# Side-chain replacements in a nanobody against a Bacteroidales protein

The target was the dinitrogenase iron-molybdenum cofactor biosynthesis domain-containing protein from Bacteroidales.

Target sequence: MDNKKEYNAFRVAAASTDGGYTVDTHFGRASEFYIYQFFEGEWVYVEKRTVPPVCQNGSHSRESMEKTVECFSDCQYVTASRIGAGANALLAEKGIVAMALPGELLDALDKIYKYNEIQNLFK

Starting nanobody, numbered sequentially along the chain: QLQLVESGGGLVQAGGSMRLSCAASGSSVHYRMGWHRQAPGKQRELVAAILLRRTTYDDSVKGRFTISRDNTKNTVYLQMNSLKVEDTAVYYCARLDLVDNVLEIYWGQGTQVTVSS

The two are predicted to dock like this:
């Protein structure tokens, strides 16, 4: 069934410690996320978002992780260099696809775009 | 309030070189920045764009023009080599921004580039 009349814009939150050039840090320790929105074939910067790290002093709780995950409620995707199973599960509960895509931030965004396009074909 | 100020334009002979500068009033490293040009009687067209380390160029300028940036000066450059008469235009710096969930293009005032034969 063809639903291609809808214009699909979506947001990605990418964890980065080098000013948003590379995806280079674990989701649980990340405090800075760079938010990009895909629009008409272009990636458009939205903002840098500072979030409390999920892991504090080497530990975390479900409650603290849920509060951090709420910071991405406007995003369809989150990417970091690594993502733990617990974080992945909570993000999925909120309808957020988590992907471990270390490397150049724009390359990670392109991979997420291709994934999103494939998903839209099977809806 | 973002301000984009172009400089570096002028008159140059065909085959010559020129560098345009676009100074931004705030950090633009994360934003798509571009140079556009408008020749007399024509529509404004994209010449080159930069986002982080990724650059793109119109086919008519590939190999001759280079877009770059200096993040410490919040400045984007367009190096134009092997200039042709057809490159004559007003060159505009632009930034693509998202304001209240609406895409907006912020334009500079433009700088004239005139290439004489």
């Amino acid at each position: 069934m063809d639903n291609k009349k809808e214009y699909n814009a979506f947001r990605v939150a990418a964890a980065s410690t080098d000013g948003g050039y590379t995806v280079d840090t674990h989701f649980g320790r990340a405090s800075e996320f760079y938010i990009y929105q895909f629009f008409e074939g272009e990636w458009v910067y939205v903002e840098k978002r500072t979030v409390p790290p999920v892991c504090q002093n080497g530990s975390h709780s479900r409650e603290s992780m849920e509060k951090t995950v709420e910071c991405f409620s406007d995003c369809q995707y989150v990417t970091a260099s690594r993502i733990g199973a617990g974080a992945n599960a909570l993000l999925a509960e909120k309808g957020i696809v988590a992907m471990a895509l270390p490397g150049e931030l724009l390359d990670a965004l392109d991979k997420i775009y291709k994934y999103n396009e494939i998903q839209n074909l099977f809806k | 309030q973002l301000q984009l100020v172009e400089s570096g334009g002028g008159l140059v002979q065909a085959g010559g070189s020129m560098r345009l500068s676009c100074a931004a009033s705030g950090s633009s490293v994360h934003y798509r920045m571009g140079w556009h040009r408008q020749a007399p009687g024509k529509q404004r067209e994209l010449v080159a764009a930069i986002l982080l380390r990724r650059t793109t160029y119109d086919d008519s300028v590939k190999g001759r023009f280079t877009i770059s940036r200096d993040n410490t000066k919040n400045t984007v450059y367009l190096q134009m080599n092997s200039l042709k008469v057809e490159d004559t235009a007003v060159y505009y710096c632009a930034r693509l921004d998202l304001v209240d969930n609406v895409l907006e293009i912020y334009w500079g005032q433009g700088t004239q580039v005139t290439v004489s034969s």

All structures and binding outcomes here were computed predictions, and none was measured at the bench.

## CDR1 and CDR2

The first variant changed binder arginine 32 to tyrosine and arginine 54 to lysine, and it was predicted to bind far more loosely than the parent sequence. Arg32 in CDR1 had formed a salt bridge with target Glu42, while Arg54 in CDR2 had paired with target Asp107 and Asp110 and rested against Leu106 on the same helix. Tyrosine lacks the charge, and lysine lacks arginine's broad guanidinium group. Either could have mattered, but the variant could not be placed reliably on the target.

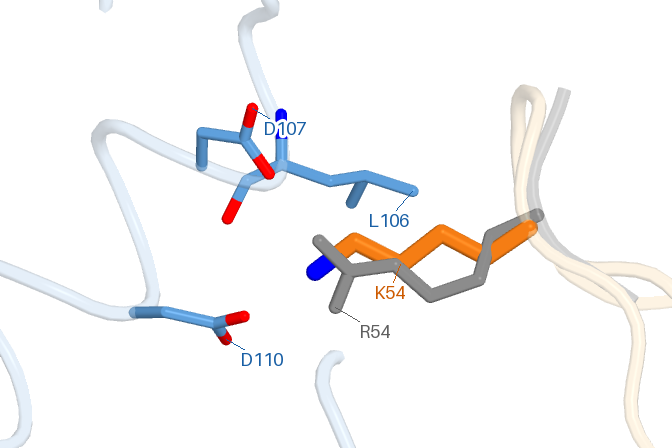
Arginine 54 to lysine, overlaid on the parent's pose near target Leu106, Asp107 and Asp110, with the old side chain gray, the new one orange and target residues blue. Only one of the repeated predictions is pictured each time, with dashes for its possible hydrogen bonds; the text follows the consensus of the predictions, so the two can differ.

Predicted engagement waned sharply with leucine 51 to glutamate and leucine 52 to glutamine. Both CDR2 leucines had lain against target Leu106, and Leu52 also met target Tyr21. No dependable complex emerged, plausibly because polar side chains were a poor match for this hydrophobic patch.

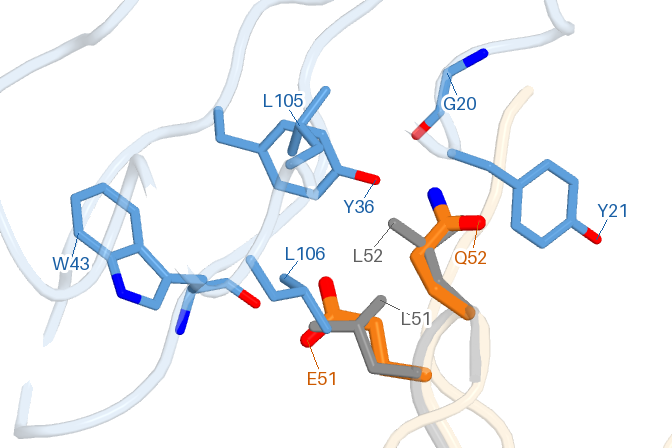
Leucine 51 to glutamate and leucine 52 to glutamine, overlaid on the parent's pose near target Tyr21, Tyr36 and Leu106.

## The CDR3 loop

For binder leucine 103 to proline with glutamate 104 to valine, the computed verdict was beneficial. Proline kept the leucine's contact with target Phe39, and binder position 104 had no stable partner before or after. A stiffer loop or the removal of a negative charge may have helped, but the contacts did not settle it. Both replacements entered the parent sequence.

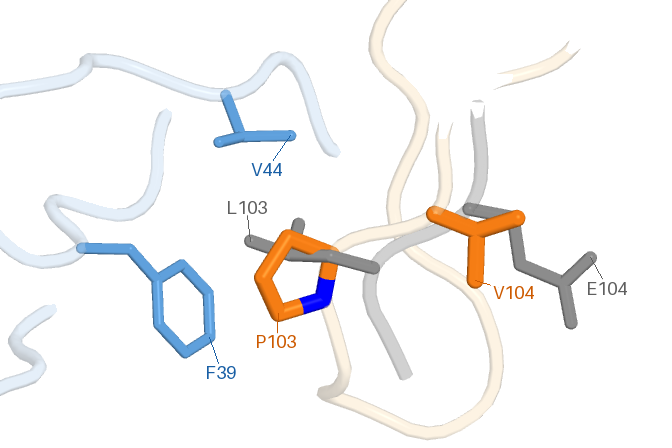
Leucine 103 to proline and glutamate 104 to valine, with target Phe39 and Val44.

With valine 102 to arginine, predicted affinity rose. The valine had made no lasting contact, and the arginine only grazed target Glu6, while binder Leu98 lost a contact with target Phe39. Longer-range attraction to acidic residues was a possible reason, though so faint a contact explained little. Arg102 was carried forward.

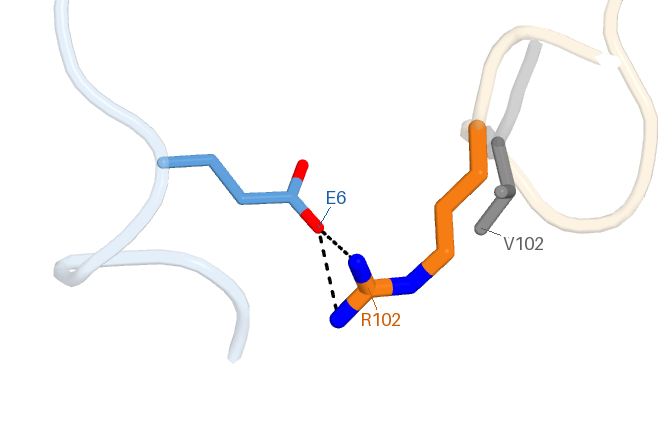
Valine 102 to arginine, with target Glu6.

## CDR2 at the target helix, and positions in CDR3

The next replacement was arginine 54 to phenylalanine, and the result was a looser predicted binder than the parent sequence. The ring still met target Leu106 but could not pair with Asp107 and Asp110. Contacts appeared elsewhere, from binder Val29, Leu52 and Asn101 to target Tyr21, Leu105 and Gln37 respectively, yet they apparently did not make up for the salt bridges.

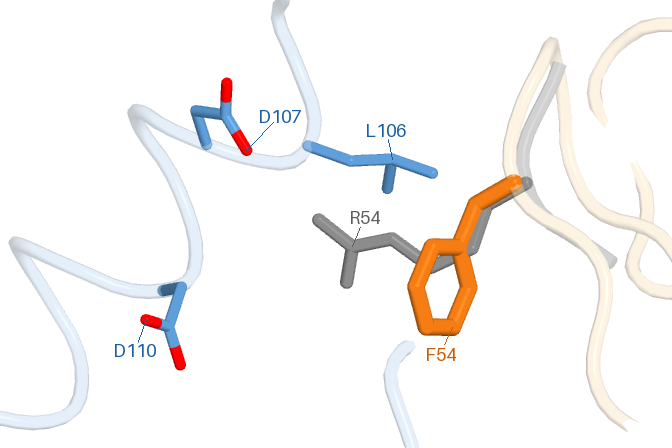
Arginine 54 to phenylalanine, with target Leu106, Asp107 and Asp110.

Modelled engagement dropped steeply with arginine 53 to isoleucine and arginine 54 to lysine. The new side chains stayed against target Tyr21 and Leu106 respectively, but the salt bridges from position 53 to target Glu104 and from position 54 to the two aspartates were gone. Lysine kept the charge without keeping the pairing, which suggested that arginine's reach and shape counted too.

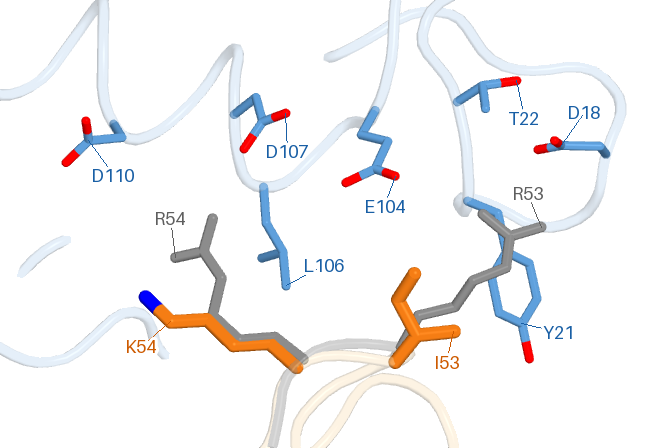
Arginine 53 to isoleucine and arginine 54 to lysine, with target Tyr21, Glu104, Leu106, Asp107 and Asp110.

Arginine 53 to tyrosine with arginine 102 to leucine was computed to be strongly detrimental. Tyr53 hydrogen-bonded to target Glu104 and lay against it and Leu106, but gave up the salt bridge and the contact with target Tyr21. In CDR3, Leu102 traded a glancing contact with target Glu6 for one with Phe39. Removing two positive charges near acidic residues was a likely cause, though their shares could not be separated.

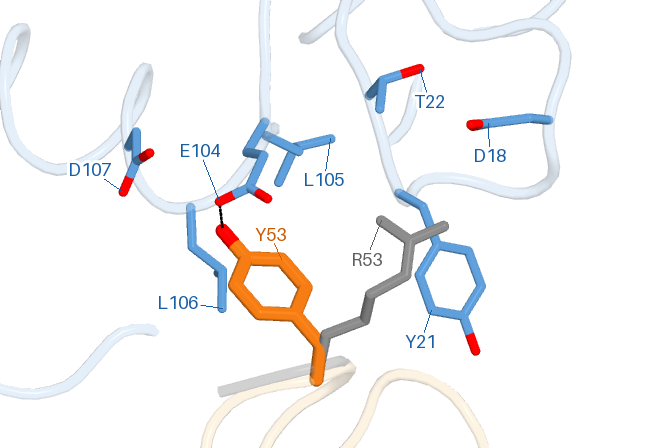
Arginine 53 to tyrosine, with target Tyr21, Glu104 and Leu106.

With leucine 52 to glycine, expected affinity fell a long way. The leucine had packed against target Tyr21 and Leu106, whereas glycine hardly reached Leu106. A new hydrogen bond from binder Arg54 to the backbone of target Leu106 did not rescue it. This single replacement pointed to a need for hydrophobic bulk, although glycine may also have loosened the loop.

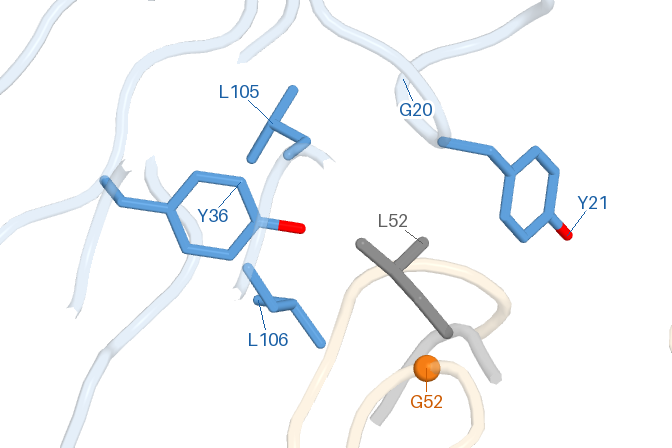
Leucine 52 to glycine, with target Tyr21 and Leu106.

Leucine 51 to tryptophan was evaluated with leucine 96 to isoleucine, and the variant was predicted to bind much more weakly than the parent sequence. Trp51 kept target Leu106 and added Tyr36, Trp43 and Leu109, while Ile96 in CDR3 stayed on target Val44. Binder Asn101 gained a backbone hydrogen bond to target Gln37 and binder Pro103 reached Val44, but binder Arg32 stopped packing against target Glu42. The contacts did not readily explain so large a loss; crowding by the indole or a poor fit of the branched isoleucine was possible.

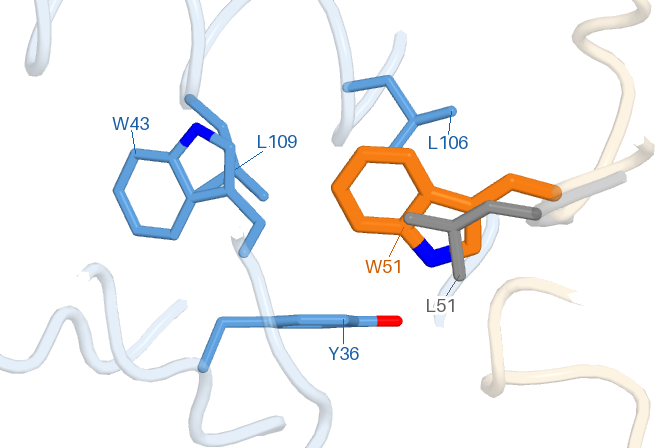
Leucine 51 to tryptophan, with target Tyr36, Trp43, Leu106 and Leu109.

## Around target Phe39 and its strands

Predicted engagement weakened greatly with proline 103 to histidine. The proline had sat against target Phe39, and the variant gave no trustworthy binding geometry. A larger, more polar residue may have fitted that ring badly or let CDR3 change shape.

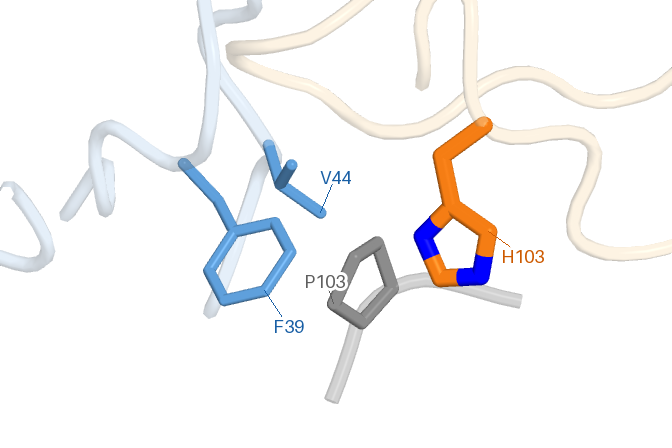
Proline 103 to histidine, overlaid on the parent's pose near target Phe39 and Val44.

For arginine 32 to leucine with leucine 98 to arginine, the predicted verdict was detrimental. Leu32 lost the salt bridge to target Glu42 and only brushed that residue. Position 98 moved from target Gln37 and Val44 to Phe39 and Val46, and now put a positive charge near target Arg11. Both replacements looked electrostatically unfavorable, so neither could take the blame alone.

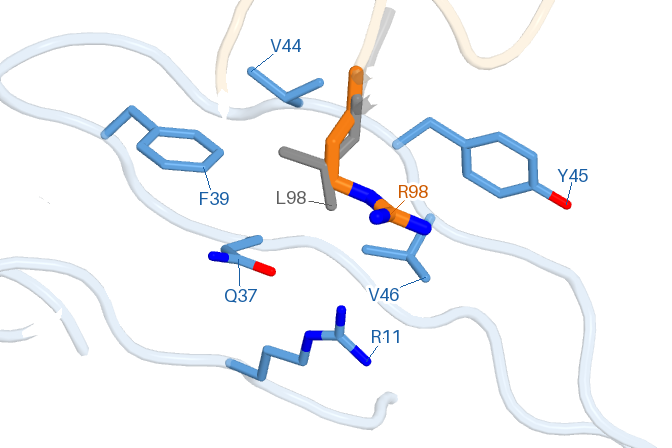
Leucine 98 to arginine, with target Arg11, Gln37, Phe39, Val44 and Val46.

With arginine 102 to histidine and proline 103 to leucine, computed affinity fell. His102 skimmed target Phe39 instead of Glu6, and Leu103 touched target Glu40 as well as Phe39. Binder Leu98 also reached Phe39, but binder Asn101 lost its hydrogen bond to target Arg11. The extra packing seemed to be worth less than some combination of that bond, the charge and proline's rigidity.

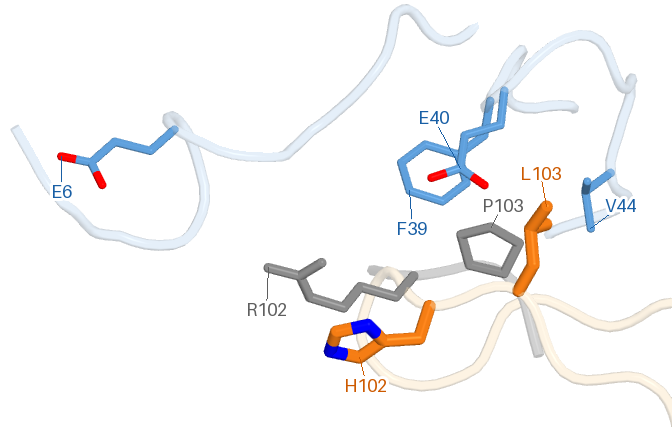
Arginine 102 to histidine and proline 103 to leucine, with target Glu6, Phe39 and Glu40.

## Across CDR2 and CDR3

The variant with arginine 53 to leucine and arginine 54 to glutamate was a far looser predicted binder than the parent sequence. These arginines had paired with target Glu104, Asp107 and Asp110. No reliable complex was obtained, but removing both positive charges and facing a carboxylate toward the aspartates probably turned attraction into repulsion.

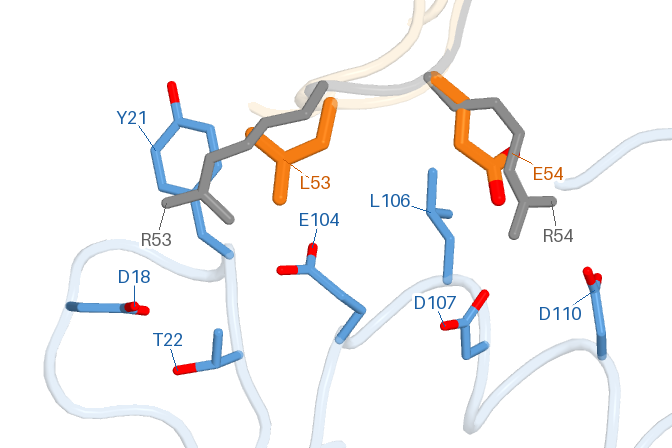
Arginine 53 to leucine and arginine 54 to glutamate, overlaid on the parent's pose near target Tyr21, Glu104, Asp107 and Asp110.

Modelled engagement waned severely with leucine 51 to glycine and asparagine 101 to glycine. Leu51 had covered target Leu106, and Asn101 had hydrogen-bonded to target Arg11 and Gln37. The variant's placement was uncertain, and the missing side chains or added flexibility in either loop could have been responsible.

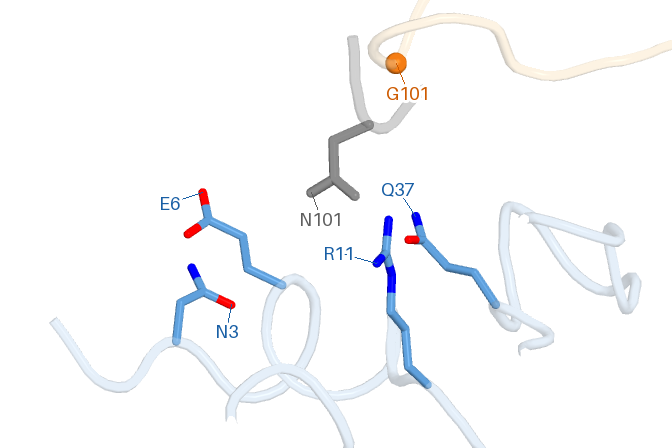
Asparagine 101 to glycine, with target Arg11 and Gln37.

Binder isoleucine 105 to tyrosine was computed to be beneficial. The isoleucine had no consistent target contact, and the tyrosine only just reached target Glu42, while binder Val29 regained its starting contact with target Tyr21. These small shifts did not clearly account for the gain. Tyr105 joined the parent sequence.

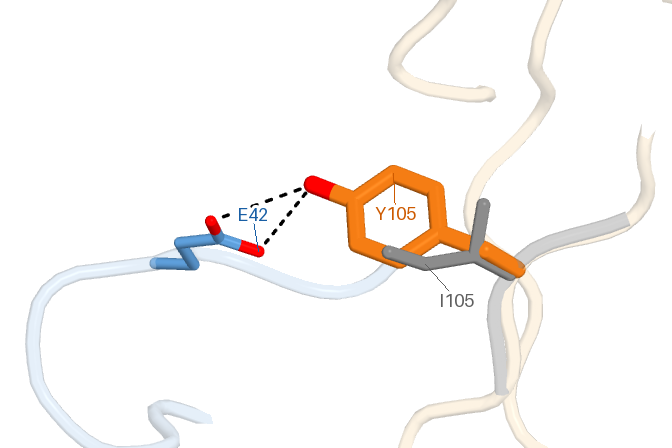
Isoleucine 105 to tyrosine, with target Glu42.

With leucine 98 to valine, predicted affinity stayed about where it was. Valine kept the leucine's contacts with target Val44 and Val46 and added Phe39, while binder Val29 slipped off target Tyr21. The site appeared to tolerate a smaller aliphatic residue, and the parent sequence kept Leu98.

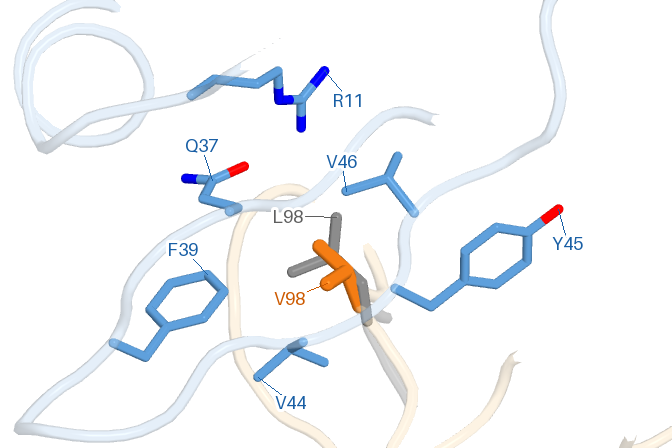
Leucine 98 to valine, with target Phe39, Val44 and Val46.

## The whole interface

The best design carried leucine 103 to proline, glutamate 104 to valine, valine 102 to arginine and isoleucine 105 to tyrosine. It was predicted to bind far better than the starting nanobody, with a confidently modelled interface.

Final sequence: QLQLVESGGGLVQAGGSMRLSCAASGSSVHYRMGWHRQAPGKQRELVAAILLRRTTYDDSVKGRFTISRDNTKNTVYLQMNSLKVEDTAVYYCARLDLVDNRPVYYWGQGTQVTVSS

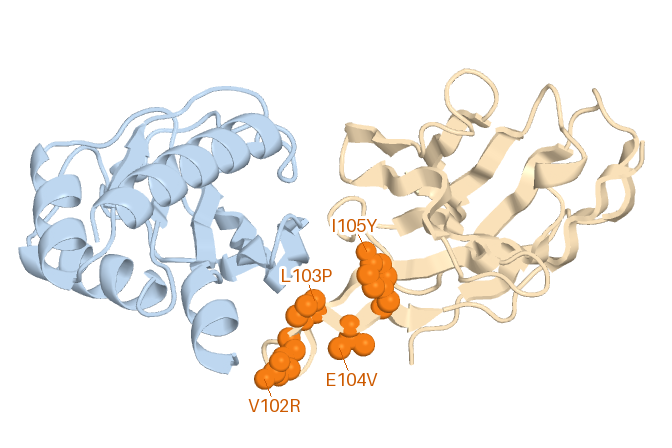
The final complex, with the target pale blue, the binder pale orange and the side chains that differ from the start as orange spheres.

In CDR2, the predictions favored leucines at 51 and 52 against target Tyr21, Tyr36 and Leu106, followed by arginines at 53 and 54 to pair with target Glu104, Asp107 and Asp110. Single replacements supported Leu52 and Arg54, whereas the evidence for 51 and 53 came from paired replacements. Binder Val29, His30, Tyr31 and Asn71 met the target's tyrosine-rich surface, with His30 hydrogen-bonding to target Tyr36 and the Gly19 backbone, but these positions were never varied.

In CDR3, the favored design placed aliphatic residues at 96 and 98 over the target's Val44 and Val46 strand, a hydrogen-bonding asparagine at 101 by target Arg11, and proline at 103 on target Phe39. Binder Arg102 and Tyr105 were preferred to the starting residues despite little direct contact. The predictions argued against variants that made the CDR2 leucines polar, tiny or oversized, replaced either CDR2 arginine, put histidine at 103, or brought a positive charge close to target Arg11.